Target: gene transfer agent family protein, from Bradyrhizobium

Target sequence: MSEVDPCARTITWGEQTYGLNLNYPWVRRVLSYRGINGKPPASLLLGFETGAYSIDDIERILELGLIGSGMSERDADKLLDQHVRGAPVAANAAVAADVLMALYVGKPDDARA

Starting minibinder: SYSALEIYRAIRRAHAGDPRRLVRELVRFFRRRIRAYRRAGEDEFAERLREFAYDYLREVLRQYDLPGYERVRARIAAA

Backbone model:
């Protein structure tokens, strides 16, 4: 049995769990053309894997992921203020990297491998 | 069994200290995933992954000052 959306991930802050999904057309267009914060996807992901990333990279990926799961821009920004800006970065960075990579390797046949 | 994302992360962890082996295992992983997508009829995901892999492997080789990008690219293209 396959996941409903293999690119979907979640993040939990406190007792609340929120969806993250980057697999929608305008996000894919931005990633293909300019990347996020001026970084194409490969550079951004490698940066997460090597520690060469900024809080802005984390914020933008999580923002786009929340919006892609159906959240308004305003509500997404409020959650970033609460849980990302000024917070320890490691757990949020790990989730940001996962949701970015899921766009490339997250399709359902992967869940059975 | 583990998802492709979990397998990718395991490869990164297992070979973090051996860049030449890391590149070999990443190439094998990307080729396997591209072919799996094609077998499943997921051509959009296959091409998305191929283009990402070109860029990603170029950056990994550059970061570790390793040669051979054209060979690696050809292996990804042939998947």
């Amino acid at each position: 049995m396959s996941e409903v959306d293999p690119c979907a991930r979640t993040i939990t802050w406190g007792e609340q769990t929120y969806g993250l999904n980057l697999n929608y057309p305008w996000v894919r267009r931005v990633l293909s053309y300019r990347g996020i914060n001026g970084k194409p996807p490969a550079s951004l992901l490698l940066g997460f894997e090597t520690g060469a990333y900024s809080i802005d990279d984390i914020e933008r990926i999580l923002e786009l992921g929340l919006i892609g799961s159906g959240m308004s821009e305003r509500d997404a920004d409020k959650l970033l203020d609460q849980h990302v800006r000024g917070a320890p970065v490691a757990a949020n960075a790990a989730v940001a990297a996962d949701v970015l990579m899921a766009l490339y390797v997250g399709k359902p046949d992967d869940a059975r491998a | 069994s583990y998802s492709a994302l979990e397998i990718y992360r395991a490869i990164r962890r297992a070979h973090a200290g051996d860049p030449r082996r890391l590149v070999r295992e990443l190439v094998r992983f990307f080729r396997r995933r591209i072919r799996a997508y094609r077998r499943a009829g997921e051509d959009e995901f296959a091409e998305r992954l191929r283009e990402f892999a070109y860029d990603y492997l170029r950056e990994v080789l550059r970061q570790y000052d390793l040669p051979g990008y054209e060979r690696v690219r050809a292996r990804i293209a042939a998947a």

The structures and effects described come from a prediction model rather than measurement, and real binding may differ.

## Variant 1

Leu5Val with Arg33Asn probably left the modelled binder holding the target more tightly. In the binder's first helix, Val5 kept leucine's contacts with target Asp98 and Met101 but traded Val105 for Ala102. In the second, Asn33 gave up salt bridges to target Asp109 and Asp110. Neither swap could be credited alone. This variant became the template, the best design so far and the base for further swaps.

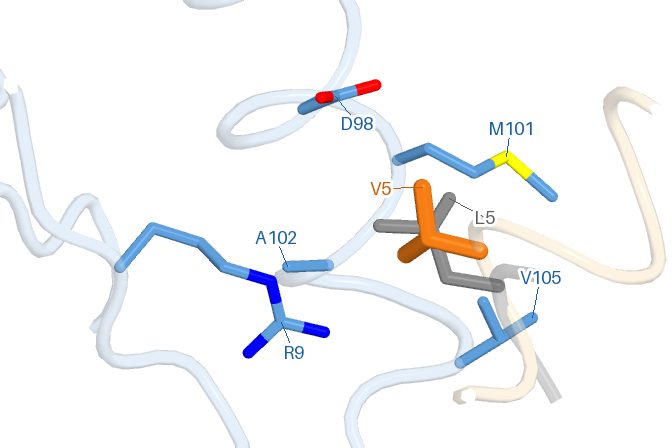
Leu5Val, old side chain gray and new orange, with target residues including Asp98, Met101 and Ala102 in blue. These views use one predicted model apiece and draw its polar contacts as dashes; only those that persist from model to model count as bonds in the text.

## Variant 2

Glu59Leu was a predicted gain for binding. In the binder's third helix, glutamate had only grazed target Ser43 and Leu46, whereas leucine settled against Ala42 and Ser43. A nonpolar side chain apparently suited this uncharged patch better. The swap was kept.

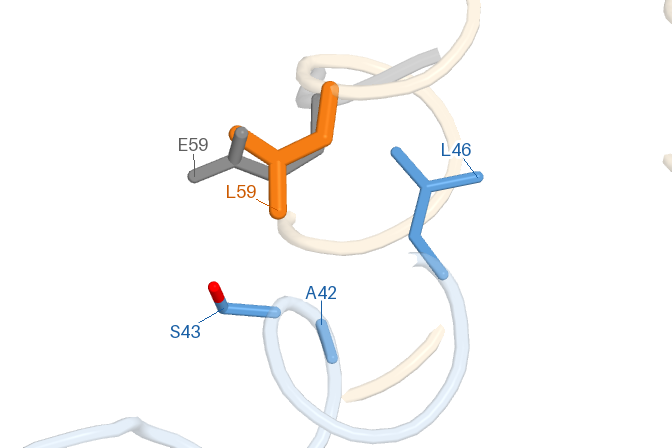
Glu59Leu beside target Ala42, Ser43 and Leu46.

## Variant 3

In silico, Ala4Pro, Tyr37Trp and Glu42Arg together raised affinity. Binder Pro4 added target Lys107 to its Val105 contact. Trp37 kept a hydrogen bond to the target's Tyr104 backbone, lost one to Gly106, and rested on Pro6, Val105 and Gly106 instead of Lys107. Binder Arg42 hardly reached the target. The broader ring may have helped, though it was not tested alone. All three swaps joined the template.

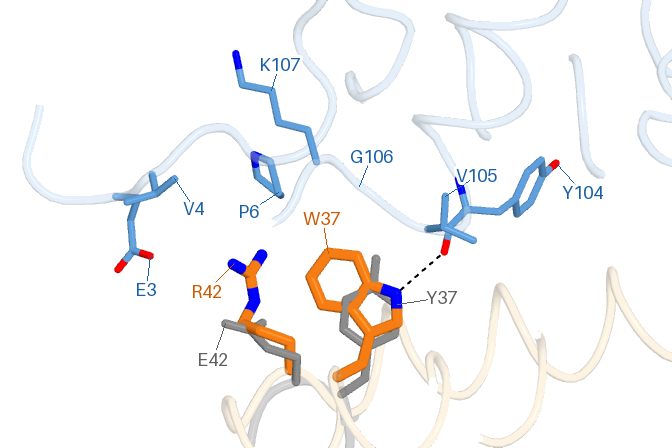
Tyr37Trp and Glu42Arg with target Glu3, Pro6 and Tyr104 through Lys107.

## Variant 4

Val5Gln with Phe52Tyr probably loosened the binder's modelled hold. Gln5 formed hydrogen bonds to the target backbone at Asp98 and Val105 but left Ala102, while Tyr52 lost target Pro41. Either swap may have put a polar group where nonpolar packing served better. The template stayed unchanged.

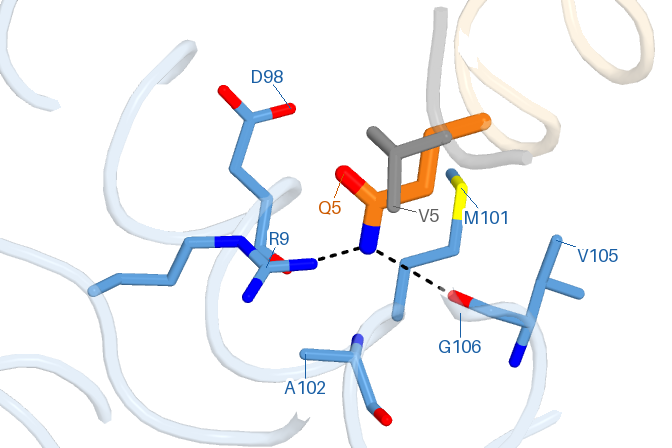
Val5Gln among target Asp98, Met101, Ala102 and Val105.

## Variant 5

Val5Leu, restoring the starting residue, was a computed loss for binding. Leucine retained target Asp98 and Met101 but missed Ala102. This isolated swap suggested that compact valine fitted the target helix better, and Val5 stayed.

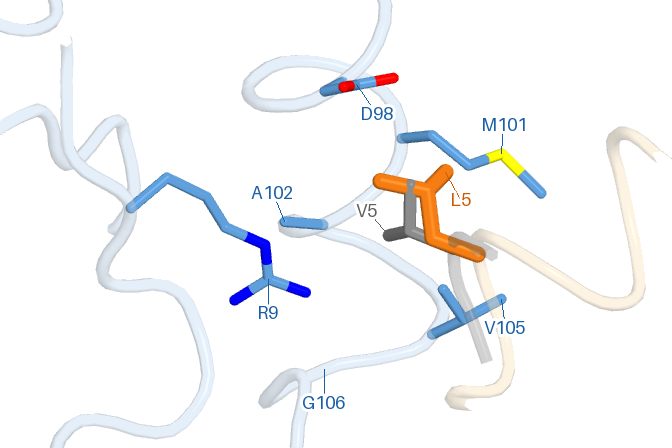
Val5Leu against target Asp98, Met101 and Ala102.

## Variant 6

In silico, Arg9Met, Phe29Met and Leu49Phe lowered affinity sharply. In the template, binder Arg9 had formed a salt bridge with target Asp98, while binder Phe29 and Leu49 together covered target Met101, Tyr104 and Val105. The variant could not be placed reliably on the target, so no new contacts explained the drop. It was discarded.

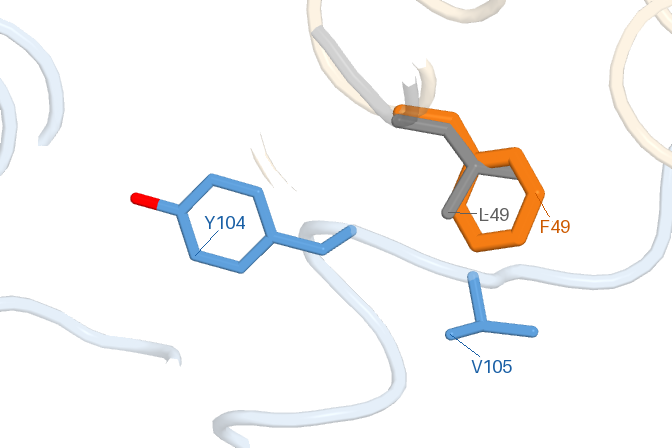
Leu49Phe with target Tyr104 and Val105.

## Variant 7

Arg48Tyr with Leu49Ile probably left predicted binding about as tight as before. Binder Arg48 had formed hydrogen bonds to target Asn23 and the Leu103 backbone, but sat near the like charge of target Arg28. Tyr48 lay against target Arg28, Leu103 and Tyr104 and made a hydrogen bond to Tyr104, perhaps an even trade. Ile49 kept target Tyr104 but lost Val105. Neither swap was adopted.

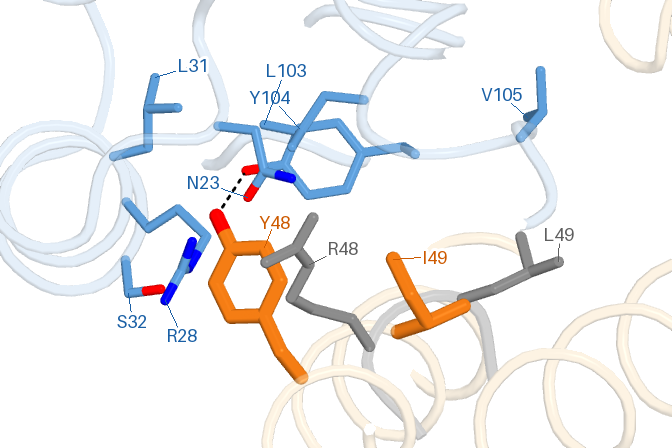
Arg48Tyr and Leu49Ile near target Asn23, Arg28, Leu103, Tyr104 and Val105.

## Variant 8

Asp43Leu with Gln63Tyr was an expected gain for binding. Tyr63 rested on target Thr50, which glutamine had only brushed, while binder position 43 made no lasting contact before or after. Elsewhere, binder Ala36 and Arg42 picked up target Pro108 and Ala111, respectively. The ring plausibly extended the interface, but the swaps were not separated. Both entered the template.

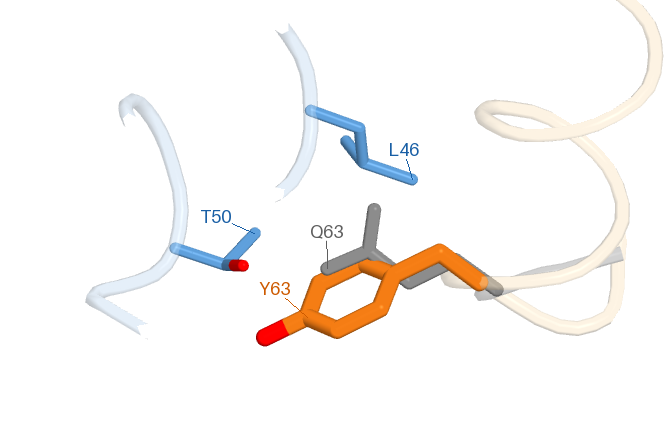
Gln63Tyr beside target Leu46 and Thr50.

## Variant 9

In silico, Arg48Leu with Leu49Gln greatly reduced affinity. Leu48 still touched target Leu103 and Tyr104 but lost arginine's hydrogen bonds. Gln49 gained hydrogen bonds to the target backbone at Leu103, Tyr104 and Gly106, which perhaps repaid neither that loss nor the cost of burying an amide. The template was retained.

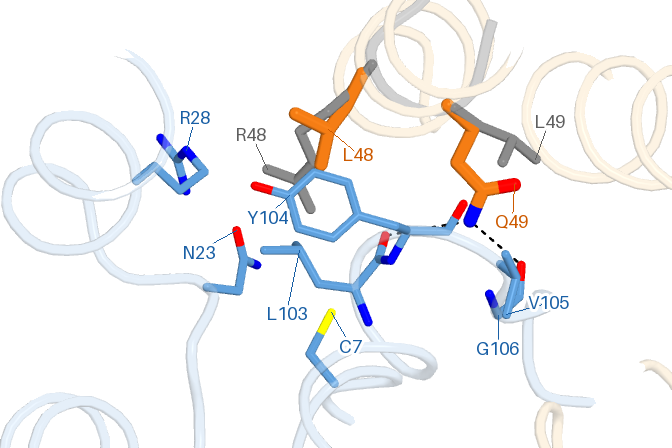
Arg48Leu and Leu49Gln with target Asn23, Arg28 and Leu103 through Gly106.

## Variant 10

Leu49Val probably left the modelled binder holding on about as tightly. Valine kept target Tyr104 and let go of Val105, which binder Asn33 now contacted. Position 49 seemed to tolerate a smaller aliphatic residue, but Leu49 remained in the template.

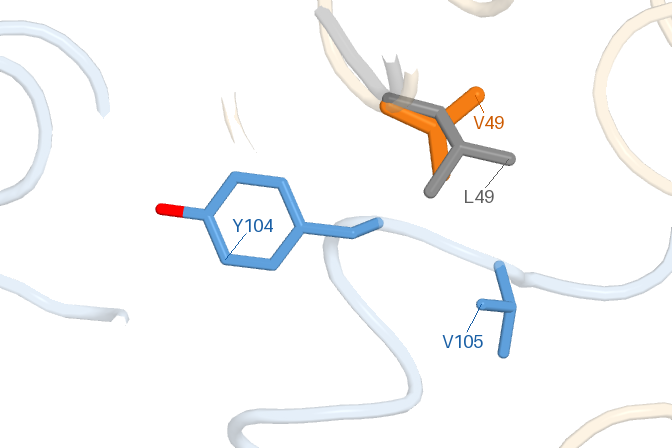
Leu49Val next to target Tyr104 and Val105.

## Variant 11

Val5Tyr with Gly41Met was a predicted loss for binding. Tyr5 reached target Ala97 but left target Arg9 and Ala102, and the binder's own Arg9 lost its salt bridge to target Asp98. Met41, in a binder loop, found no stable partner. The bulky ring may have displaced the first helix, although losing the loop glycine could also have mattered. Both swaps were dropped.

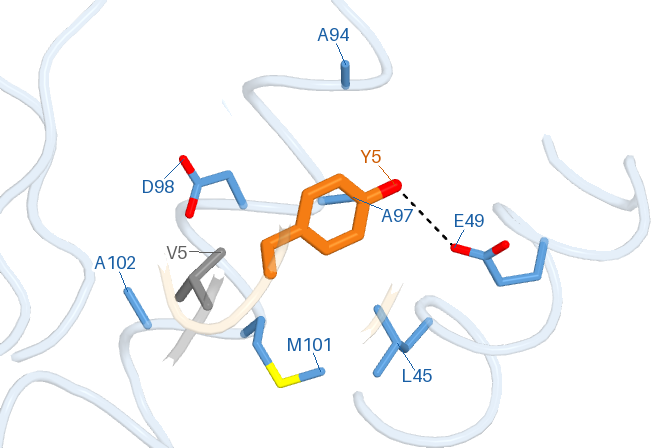
Val5Tyr near target Ala97, Asp98, Met101 and Ala102.

## Variant 12

In silico, Pro4Tyr, Trp37Tyr and Phe52Trp cut affinity steeply. Binder Pro4 and Trp37 had held the target stretch around Val105 and Gly106, and Phe52 had sat among target Pro41, Ala42, Leu45, Met101 and Tyr104. No dependable arrangement emerged for the variant, leaving the cause unresolved. The template stood.

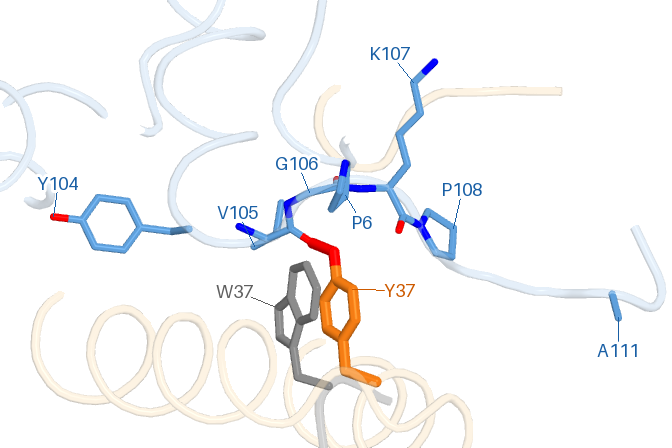
Trp37Tyr with target Pro6 and Tyr104 through Pro108.

## Variant 13

Glu44Asp with Arg48Phe probably made modelled binding much weaker. Neither acid at binder position 44 engaged the target consistently. Phe48 lay against target Arg28, Leu103 and Tyr104, as Tyr48 had, but without a hydrogen bond. This suggested that position 48 needed a polar group, though the accompanying swaps differed. Neither change was kept.

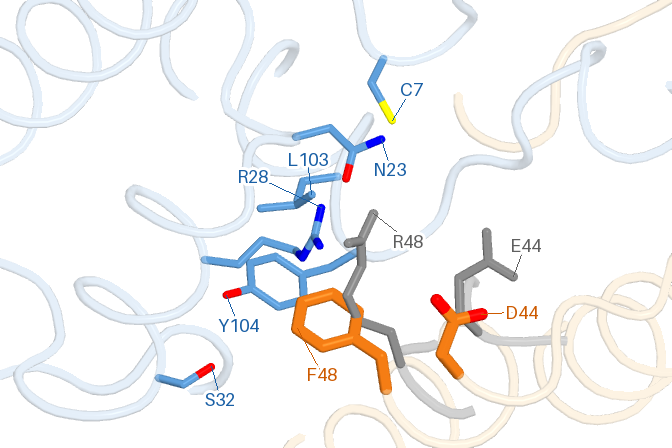
Arg48Phe and Glu44Asp with target Asn23, Arg28, Leu103 and Tyr104.

## Variant 14

Val5His with Ala40Trp was a large computed loss for binding. His5 made a hydrogen bond to target Asp98 but left Ala102. Trp40 shifted onto target Asp109 and Ala111, giving up alanine's contact with Arg112 and backbone hydrogen bond with Ala113. Salt bridges from binder Arg9 and Arg12 also disappeared, so added bulk at either site may have unseated the binder. The variant was set aside.

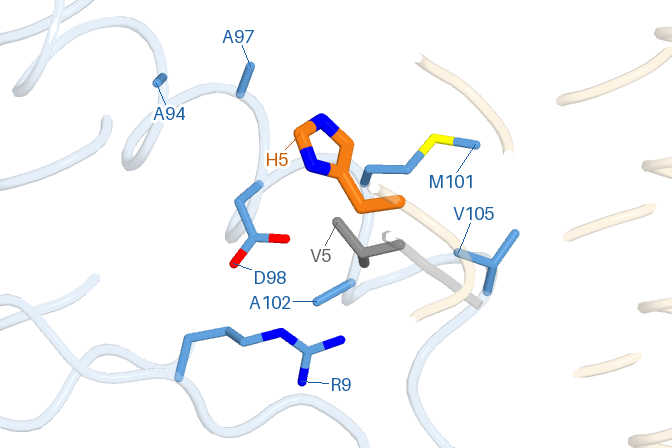
Val5His among target Ala97, Asp98, Met101 and Ala102.

## Variant 15

In silico, Arg42Asp with Tyr56Phe lowered affinity substantially. Asp42 lost arginine's packing and backbone hydrogen bond at target Ala111, while Phe56 kept tyrosine's contacts with target Ala42, Leu45 and Leu46. The contacts pointed toward the loop swap, without excluding a role for the missing hydroxyl. The template did not change.

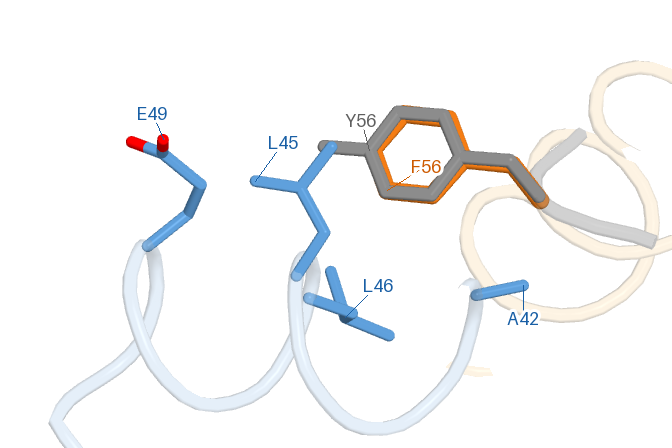
Tyr56Phe beside target Ala42, Leu45, Leu46 and Glu49.

## Variant 16

Gly41Met with Val60Phe probably left predicted binding far looser. Binder Gly41 and Val60 had only skimmed target Ala113 and Leu46, respectively, and the variant's placement was uncertain, so contacts did not explain the result. Larger residues may have strained the binder itself. Both swaps were rejected.

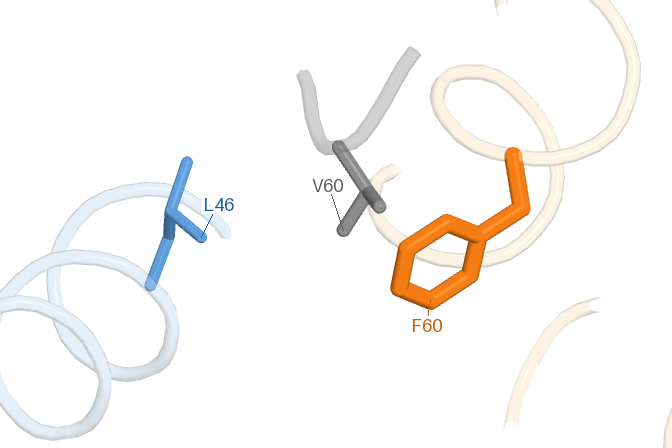
Val60Phe near target Leu46, with the variant laid onto the template's pose.

## Variant 17

Pro4Tyr, Arg9Ala and Phe45His were a heavy predicted loss for binding. Tyr4 left target Val105 through Lys107, and Ala9 could not form the salt bridge to target Asp98. Binder Phe45 had nestled against target Pro6, Cys7 and Asn23, whereas histidine made only glancing contact. Any of these losses could have contributed, and no swap was carried forward.

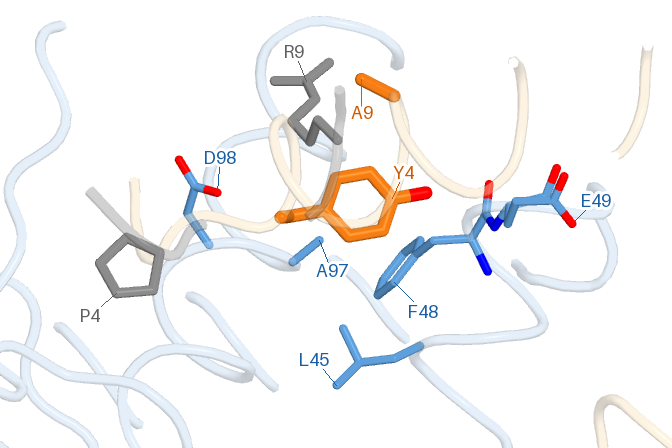
Pro4Tyr and Arg9Ala near target Glu49, Ala97 and Asp98, with the old binder laid onto the new pose.

## Variant 18

In silico, Phe29Ile alone reduced affinity greatly. Phenylalanine had reached target Val105 from the binder's second helix, while isoleucine made no lasting contact. Binder Tyr8 also lost its hold on target Glu49, suggesting that the ring had helped position the first helix. Phe29 was retained.

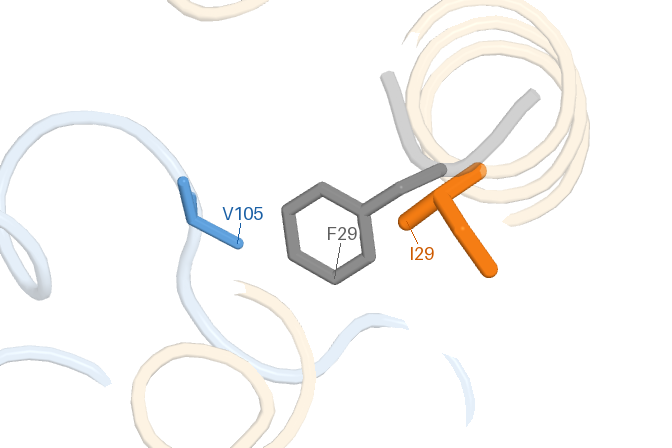
Phe29Ile with target Val105.

## Final design

Variant 8 was the best overall, with predicted binding far better than that of the start. It carried Ala4Pro, Leu5Val, Arg33Asn, Tyr37Trp, Glu42Arg, Asp43Leu, Glu59Leu and Gln63Tyr.

Final sequence: SYSPVEIYRAIRRAHAGDPRRLVRELVRFFRRNIRAWRRAGRLEFAERLREFAYDYLRLVLRYYDLPGYERVRARIAAA

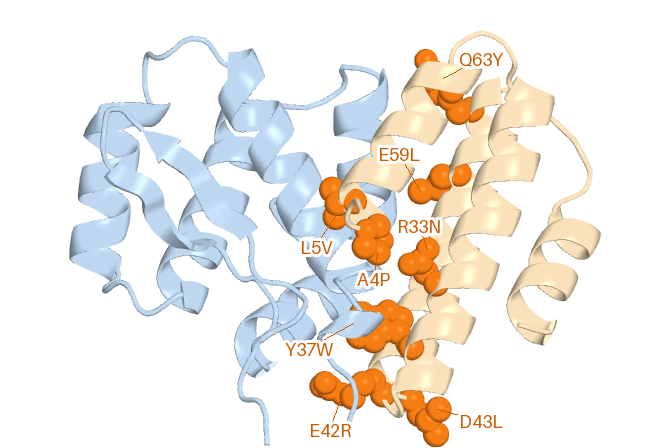
The final complex, target pale blue and binder pale orange, with side chains that differ from the start as orange spheres.

## What the predictions favored

The predictions favored nonpolar cover over target Met101, Tyr104 and Val105, supplied by binder Phe29, Trp37, Leu49 and Phe52, with Pro4 and Phe45 reaching nearby target loops. Binder Tyr56, Leu59 and Tyr63 continued along the target helix from Ala42 to Thr50. Single swaps gave the firmest guidance for the binder: valine over leucine at 5, phenylalanine over isoleucine at 29, leucine over glutamate at 59, and either leucine or valine at 49.

Around that core, the favored design paired binder Arg9 with target Asp98, binder Tyr8 and Arg12 with target Glu49, and binder Arg42 with the target's Ala111 backbone. Binder position 48 appeared to need a side chain that could both pack and form hydrogen bonds, such as arginine or tyrosine.

The predictions disfavored larger residues at binder position 5 and loss of the ring at 29. On the weaker evidence of combined swaps, they also argued against added bulk at 4, 40, 41, 52 and 60, glutamine or phenylalanine at 49, and removal of the arginines at 9 and 42.